Antibody variants against tubulin-specific chaperone A

The target is tubulin-specific chaperone A: MADPRVKELKIKTGVVKRLVKERESYEKEAEQHATKVEKMKAEGGDEYVIRKAVEVLQETRQMVPDCTRRLQQAVDDLSRLTESSEKDLAETEEFQTARTQLTTAQAALKA

The starting antibody Fv, with its heavy and light chains each numbered sequentially, is: VH: QVQLVQSGAEVKKPGASVKVSCKAFGYTFTDYDIHWVRQAPGQGLEWVGWIMPDDGAANYAQKFQGRVTMTRDTSISTAYMELSRLRSDDTAVYYCARAGYHPYIMDIWGQGTMVTVSS VL: DIQMTQSPSSVSASVGDRVTIACRASESVHFYLNWYQQRPGKAPQLLIYAARLLESGVPSRFSGSGSGTDFTLTINSLQPEDFATYYCQQYKDKPFTFGGGTKLEIK

Here is the predicted structure of the unmutated complex.
């Protein structure tokens, strides 16, 4: 019988990993939209079209703080699980992967 | 071309089990999660659960907990959903869907697999 | 579970019309809301994610708005191919529940 905490470690680690990727995706999308807006302005594009593109950029940027909050909550949740599991599960691959992912996510949160 | 191709229609009796397959093409299978969603005839969409193909971890909606198992075979880029102890209200089209870099946003859907449960 | 309520359940409109479909969450889902289009006999297709952002290849006549609990999908200048059922889905918390759908019929 597998320890149910092993499955829980895998799931919570995966959630953290995906939230790091989600946040990165919004940052990349915002950068792409910003580049398109600057190109439109440089080429003398239609003012209405430029204004709509700026709205999309601002909406995309707003997703980053929300993803950051969700990521912090997921990091805190995984940290608690690793702390309560260390005595019993420290040698498992799942625990070690969780610790590595926490380090990555905590670094992403400081940037 | 990115796509998901599902196994063919199934007819089952109450109490049986069904296993639906979902084969991925055109992308790295282990980089994206697979969600399962069902739709009873003439009804709306119902989320069943998801699987993380890289390590096989899965989550299920509470309604299906204990009856559904999601697995995958990374060597053939295929996800599976097995539903046991079938009853007539499990009759539905079952879809698999890929989550993109946004892990909860289903950007690519399979064609669906009709599962009919009748006596 | 977060309940998603769509209204109306069906709407009949003419080509060229503007159509607005509402989706309400039983608790705040912030911006974590998708819109899908399902044409008869086909799988759903993603239209909008994060409440407001169009998926690649989706025509600009589609737009999403809202945050928190109240969301809308708007189709400007309805086209014959927009005959479909539209679903909202929240992705804030599991299970990722869908609205009941809105069937759009072209007069």
């Amino acid at each position: 019988m597998a320890d149910p905490r092993v499955k829980e470690l895998k799931i919570k680690t995966g959630v953290v990993k995906r939230l790091v990727k989600e946040r990165e995706s919004y940052e990349k999308e915002a950068e792409q939209h910003a580049t398109k807006v600057e190109k439109m302005k440089a080429e003398g594009g239609d003012e209405y079209v430029i204004r709509k593109a700026v709205e999309v950029l601002q909406e995309t940027r707003q997703m980053v703080p929300d993803c950051t909050r969700r990521l912090q909550q997921a990091v805190d949740d995984l940290s608690r699980l690793t702390e309560s599991s260390e005595k019993d599960l420290a040698e498992t691959e799942e625990f070690q992967t969780a610790r590595t992912q926490l380090t990555t996510a905590q670094a992403a949160l400081k940037a | 071309q990115v796509q998901l191709v599902q196994s063919g229609a199934e007819v089952k009796k109450p109490g049986a089990s069904v296993k639906v397959s979902c084969k991925a093409f055109g992308y790295t299978f282990t980089d994206y999660d697979i969600h399962w969603v069902r739709q009873a005839p003439g009804q709306g969409l119902e989320w069943v659960g998801w699987i993380m193909p890289d390590d096989g971890a899965a989550n299920y909606a509470q309604k299906f907990q204990g009856r559904v198992t999601m697995t995958r075979d990374t060597s053939i880029s295929t996800a599976y959903m097995e539903l046991s102890r079938l009853r007539s209200d499990d009759t539905a089209v079952y879809y698999c869907a890929r989550a993109g870099y946004h892990p909860y946003i289903m950007d690519i859907w399979g064609q669906g697999t009709m599962v009919t449960v009748s006596s | 579970d977060i309940q998603m309520t769509q209204s109306p359940s069906s709407v009949s409109a003419s080509v060229g019309d503007r159509v607005t479909i509402a989706c309400r969450a039983s608790e705040s889902v912030h911006f974590y809301l998708n819109w899908y289009q399902q044409r008869p006999g086909k799988a759903p297709q993603l239209l909008i994610y994060a409440a407001r952002l169009l998926e690649s290849g989706v025509p600009s006549r589609f737009s999403g708005s809202g945050s928190g609990t109240d969301f809308t999908l708007t189709i400007n200048s309805l086209q014959p191919e927009d005959f479909a059922t539209y679903y909202c889905q929240q992705y804030k918390d599991k299970p990722f529940t869908f609205g009941g759908g809105t069937k759009l019929e072209i007069k």

All structures and outcomes here are computed predictions, and none has been tested by experiment.

Problem. Does binding survive heavy Y104D/light K94F intact?

Solution. Yes, and it is predicted to improve on the start. In CDR-H3, heavy Y104 only grazes target V15 and R70, whereas the aspartate forms salt bridges with target R18 and R70. In CDR-L3, light K94 has no lasting contact, and the phenylalanine just reaches target R18. Charge pairing plausibly helps, though neither mutation is tested alone. This variant becomes the reference, the design on which the next is built.

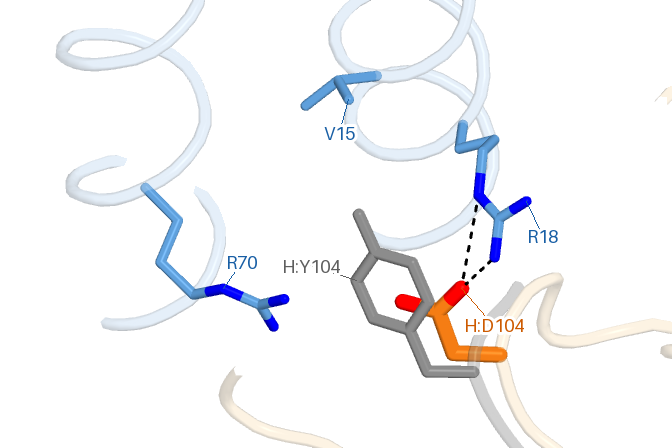
Heavy Y104D beside target V15, R18 and R70, with the old side chain gray, the new one orange and target residues blue. In every panel, a dashed line is a polar contact in that particular model; only those that persist from model to model count as bonds in the text.

Problem. What verdict would you give heavy D104V?

Solution. Unfavourable; predicted binding goes down. The salt bridges to target R18 and R70 disappear, and valine makes no stable contact in return, probably because it is both uncharged and short. Heavy D33 also loses its bridge to target R18. The reference keeps heavy D104.

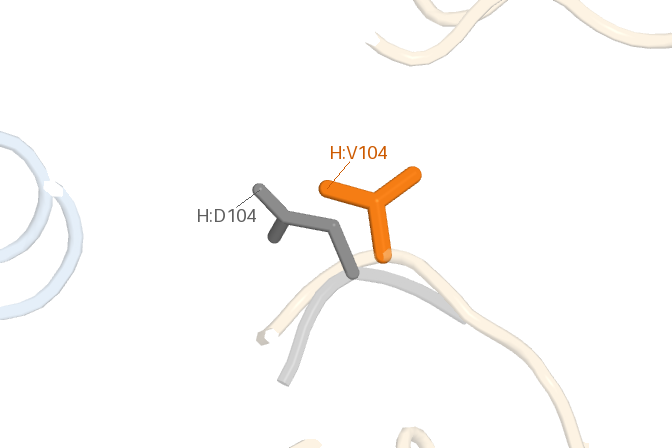
Heavy D104V, with the old binder laid onto the new pose and no target residue close enough to draw.

Problem. What happens to binding when the antibody carries light R52N?

Solution. It is predicted to deteriorate sharply. Light R52, in CDR-L2, lies against target E59 and hydrogen-bonds to target Q62. The variant cannot be placed reliably on the target, so we can only infer that asparagine lacks the reach or charge this acidic spot favours. The arginine stays.

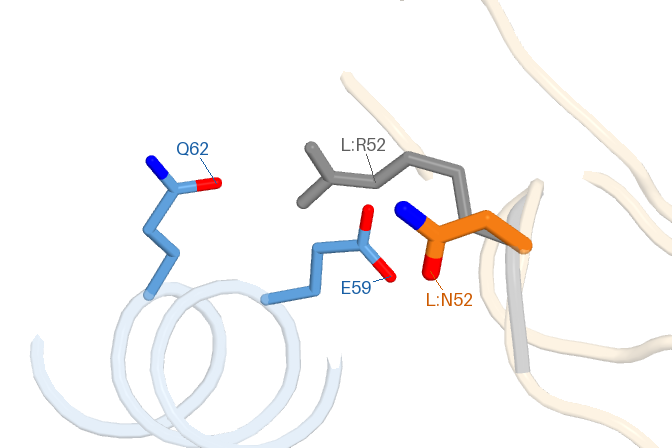
Light R52N laid onto the earlier design's pose, beside target E59 and Q62.

Problem. Is heavy D54Y/light Y32D good or bad news for binding?

Solution. Very bad news: modelled binding suffers greatly. In the reference, heavy D54 in CDR-H2 pairs with target K17, while light Y32 in CDR-L1 rests on target M63 and hydrogen-bonds to target D66 and R70. The variant has no trustworthy pose. Removing a salt bridge could be responsible, as could replacing a ring with an acid beside target D66. Neither mutation is kept.

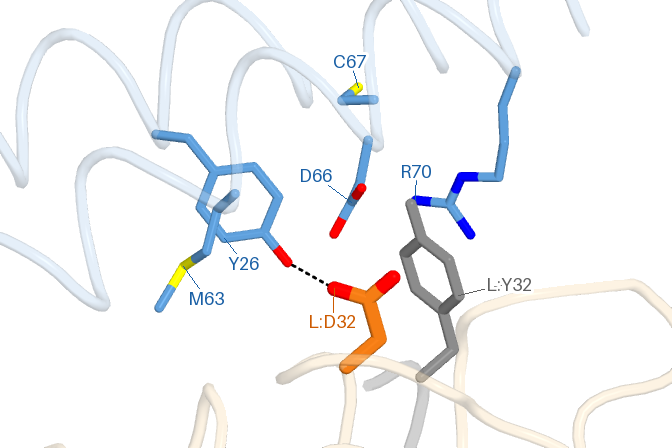
Light Y32D with target Y26, M63, D66, C67 and R70.

Problem. Does binding come through light H30S intact?

Solution. Yes, and the prediction improves. This CDR-L1 histidine hydrogen-bonds to target R69, while the smaller serine merely brushes target D66. Elsewhere, heavy N59 settles against target I11. The local contacts do not explain the gain. Light H30S joins the reference.

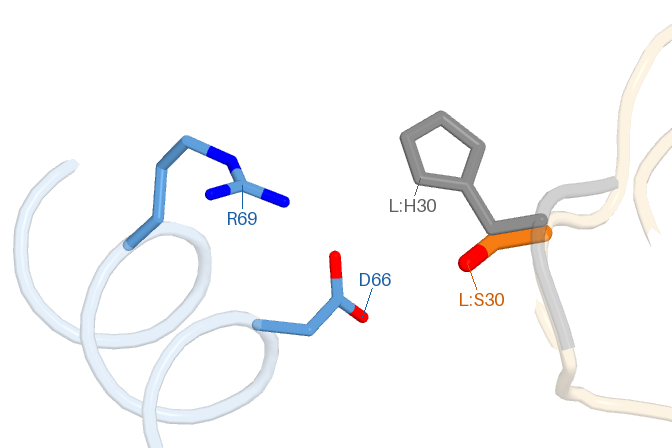
Light H30S with target D66 and R69.

Problem. How would you judge heavy P103Y?

Solution. Strongly unfavourable; computed binding falls a long way. The CDR-H3 proline fits against target R18, K21 and E22, whereas the larger tyrosine only skims R18 and E22. Light Y32 loses its hydrogen bonds to target D66 and R70, and new contacts elsewhere do not compensate. Proline's compact, rigid ring probably shapes the loop to this helix, and it stays.

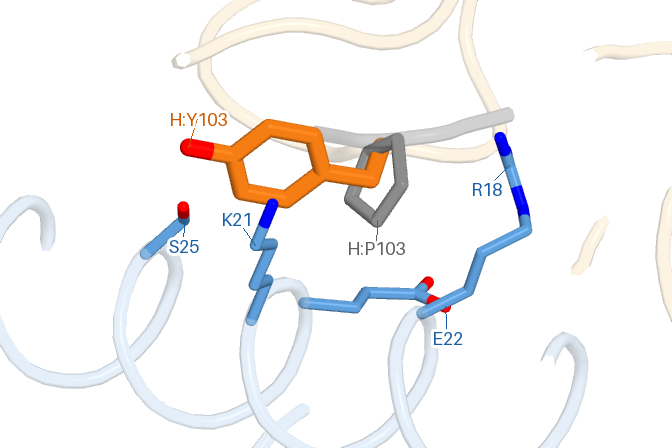
Heavy P103Y with target R18, K21, E22 and S25.

Problem. What becomes of binding with light Y49L?

Solution. It is expected to weaken severely. Light Y49 is a framework residue, yet it touches target E29 and hydrogen-bonds to it. With leucine, no dependable pose emerges. The missing hydroxyl and aromatic ring are likely causes, and the reference is unchanged.

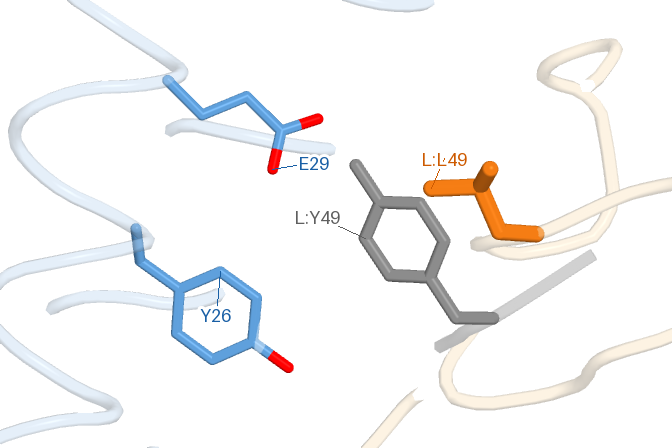
Light Y49L with target Y26 and E29.

Problem. What sort of news is heavy H102P for binding?

Solution. Bad news: predicted binding suffers. Heavy H102, in CDR-H3, sits against target S25, Y26 and E29 and hydrogen-bonds to E29. Proline retains only S25 and Y26, and the backbone hydrogen bonds from heavy Y101 to target S25 and from heavy D31 to target K21 vanish. Losing a polar partner for target E29 may be the cost, perhaps along with a shift in the loop. The histidine remains.

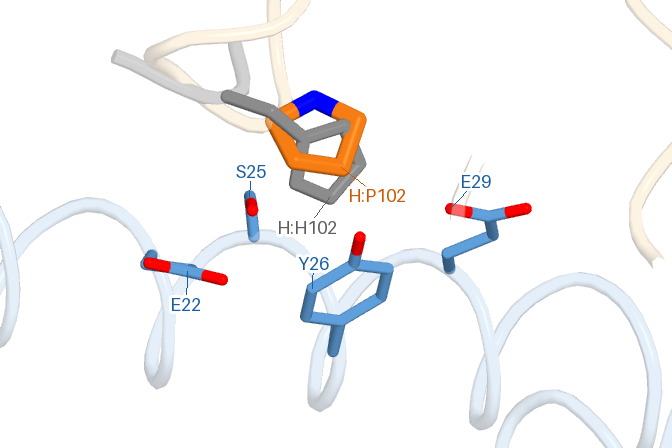
Heavy H102P with target E22, S25, Y26 and E29.

Problem. Does binding hold up under light R52K/Y91R?

Solution. No, it is predicted to weaken greatly. Lysine at light 52 keeps the contact with target E59 but drops the hydrogen bond to target Q62. In CDR-L3, light Y91 hardly meets target E22 and Y26; the arginine forms a salt bridge with E22 but also approaches the positive target R70. Repulsion, the lost bond or both may outweigh the new bridge. Neither mutation goes forward.

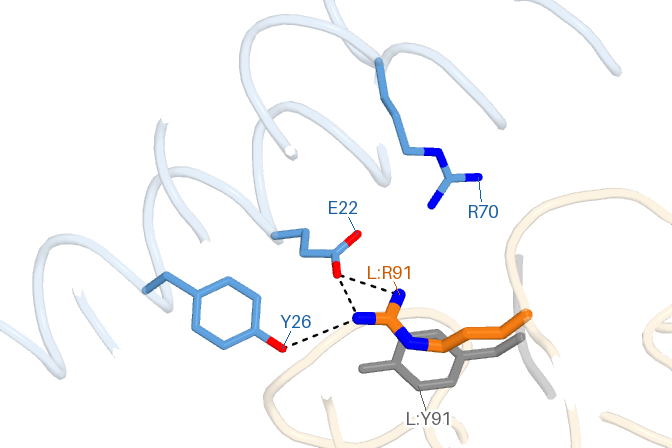
Light Y91R with target E22, Y26 and R70.

Problem. What is your verdict on heavy H102M?

Solution. Very unfavourable; modelled binding drops steeply. Like proline, methionine touches target S25 and Y26 but gives up target E29, which suggests that histidine's hydrogen bond matters. Here light R52 also loses its bond to target Q62, possibly adding to the damage. The reference stands.

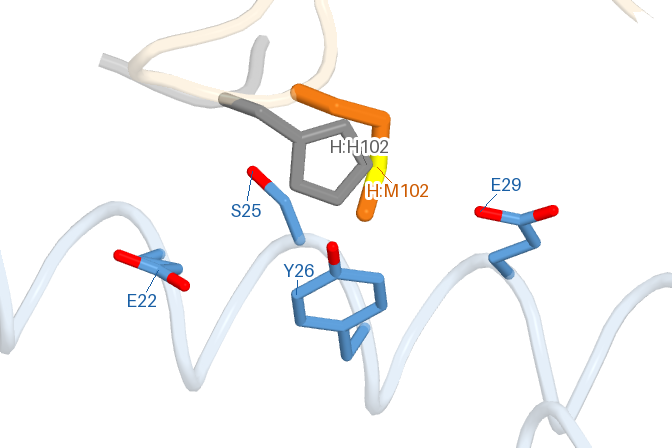
Heavy H102M with target E22, S25, Y26 and E29.

Problem. What happens to binding when the antibody carries heavy D104F?

Solution. It is predicted to improve greatly. In the current reference, the aspartate pairs with target R18 but lies near the like charge of target E22. Phenylalanine instead nestles against target R18, L19 and R70. It probably relieves the repulsion and covers the leucine and the arginines' hydrocarbon stems, which valine does not reach. Heavy D54 also gains a salt bridge to target R18. The contacts leave open why the similar starting tyrosine fits so loosely. Heavy D104F enters the reference.

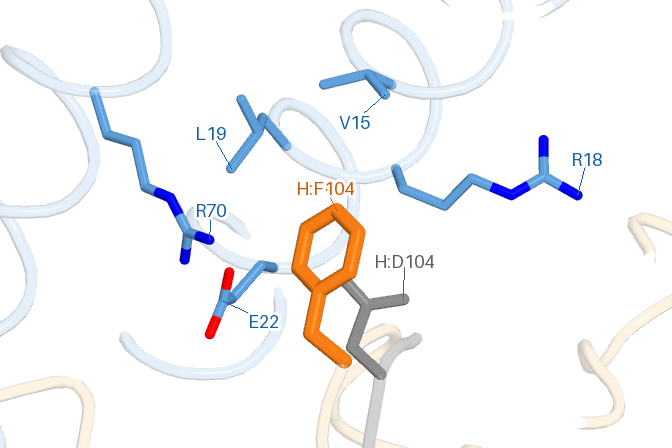
Heavy D104F with target V15, R18, L19, E22 and R70.

Problem. Is heavy H102F/light L53K good or bad news?

Solution. Bad news: computed binding declines. Phenylalanine at heavy 102 keeps target S25 and Y26 but loses target E29. In CDR-L2, light 53 leaves target E59, and its lysine forms a salt bridge with target E29, hydrogen-bonds to target T60 and touches target Y26 and M63. Heavy Y101 meanwhile loses its hydrogen bonds to target S25. Either mutation could be at fault, and both are dropped.

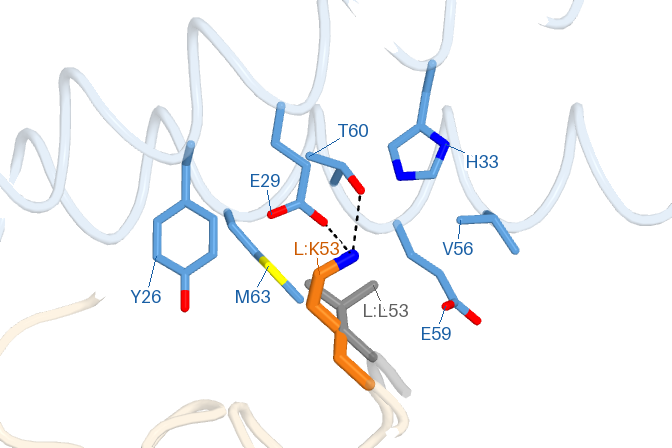
Light L53K, from the paired variant, among target residues including Y26, E29, E59, T60 and M63.

Problem. Does binding survive heavy Y101F/light S30R intact?

Solution. Yes, it is predicted to stay about level. Phenylalanine preserves this CDR-H3 position's contacts with target S25, K28 and E29 and its backbone hydrogen bond, losing the hydroxyl's bond to the S25 backbone. Light R30 turns a faint contact with target D66 into a salt bridge, but presses against the positive target R69. The effects may be small or may cancel. The reference is retained.

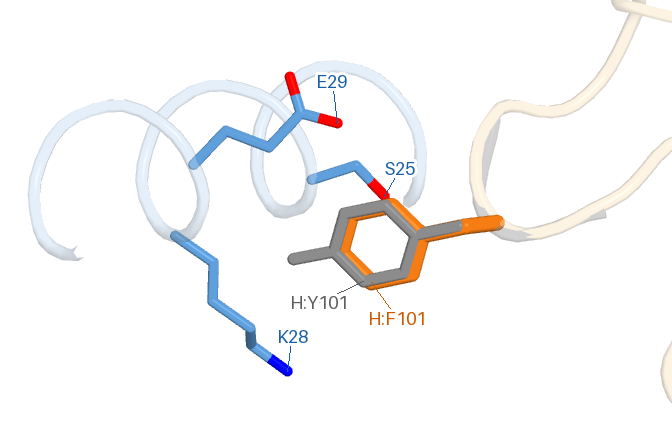
Heavy Y101F with target S25, K28 and E29.

Problem. What verdict would you give light L53K alone?

Solution. Unfavourable; expected binding goes down. Lysine again trades target E59 for target E29, T60 and M63. Heavy H102 no longer rests against target E29, heavy Y101 loses its bond to the target S25 backbone, and light Y32 leaves target M63. The new salt bridge seems to come at its neighbours' expense. Since this mutation hurts alone, the earlier pair cannot convict heavy H102F. The leucine stays.

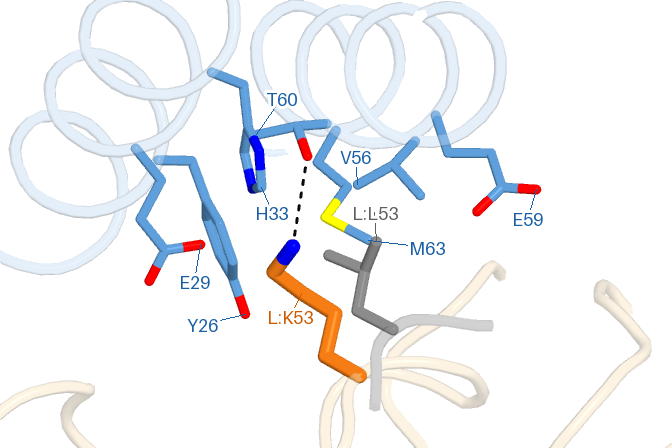
Light L53K among target residues including Y26, E29, E59, T60 and M63.

Problem. What does light V29I do to binding?

Solution. Predicted binding stays about the same. Neither side chain at this CDR-L1 position makes lasting contact with the target, so the extra carbon presumably has little to act on. The reference keeps valine.

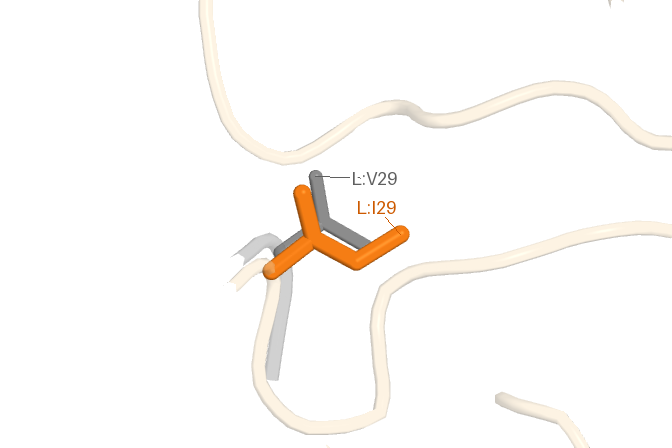
Light V29I, with no target residue near enough to draw.

Problem. What sort of news is heavy D33S for binding?

Solution. Neutral news: modelled binding hardly moves. The CDR-H1 aspartate forms a salt bridge with target R18, which serine only grazes, and heavy F104 loses contact with target R70. The bridge may be dispensable because heavy D54 also pairs with target R18. The mutation is not adopted.

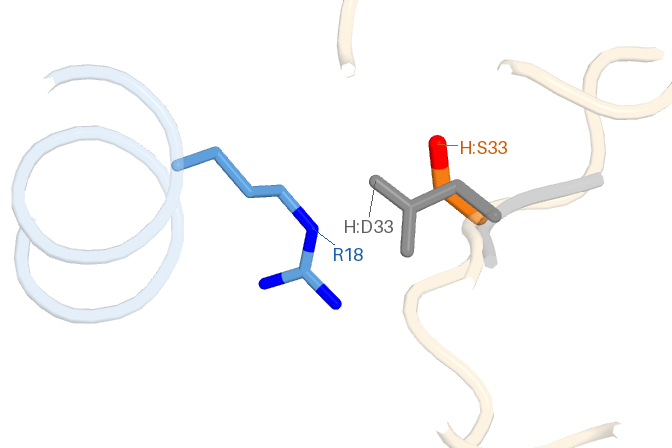
Heavy D33S with target R18.

The best design carries heavy Y104F and light H30S/K94F relative to the start. It has a confidently modelled interface and is predicted to bind far better than the starting antibody: VH: QVQLVQSGAEVKKPGASVKVSCKAFGYTFTDYDIHWVRQAPGQGLEWVGWIMPDDGAANYAQKFQGRVTMTRDTSISTAYMELSRLRSDDTAVYYCARAGYHPFIMDIWGQGTMVTVSS VL: DIQMTQSPSSVSASVGDRVTIACRASESVSFYLNWYQQRPGKAPQLLIYAARLLESGVPSRFSGSGSGTDFTLTINSLQPEDFATYYCQQYKDFPFTFGGGTKLEIK

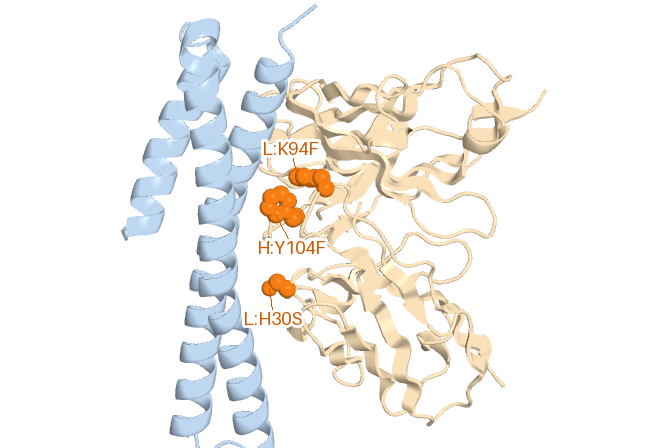
The whole final complex, with the target pale blue, the binder pale orange and side chains that differ from the start as orange spheres.

What, then, does this target want? The predictions favour a CDR-H3 fitted closely to its helices: phenylalanine at heavy 104 against target R18, L19 and R70, proline at heavy 103 against target R18, K21 and E22, and histidine at heavy 102 bonding to target E29. Heavy 101 lays a ring across target S25, K28 and E29, and its hydroxyl appears optional.

On the light chain, they favour tyrosine at 49 for target E29, arginine at 52 for target E59 and Q62, leucine over lysine at 53, and serine over histidine at 30. Light Y32, light F94 and heavy D54 also sit in the interface, although each is changed only alongside another mutation. Light 29 and heavy 33 tolerate the substitutions tried.

The predictions argue against valine at heavy 104, a bulky ring at heavy 103, and removing the hydrogen-bonding partners of target E29. They also counsel caution with added charge: acidic and basic residues lie close together on this surface, so a new salt bridge can bring a like charge nearby or displace contacts that are worth more.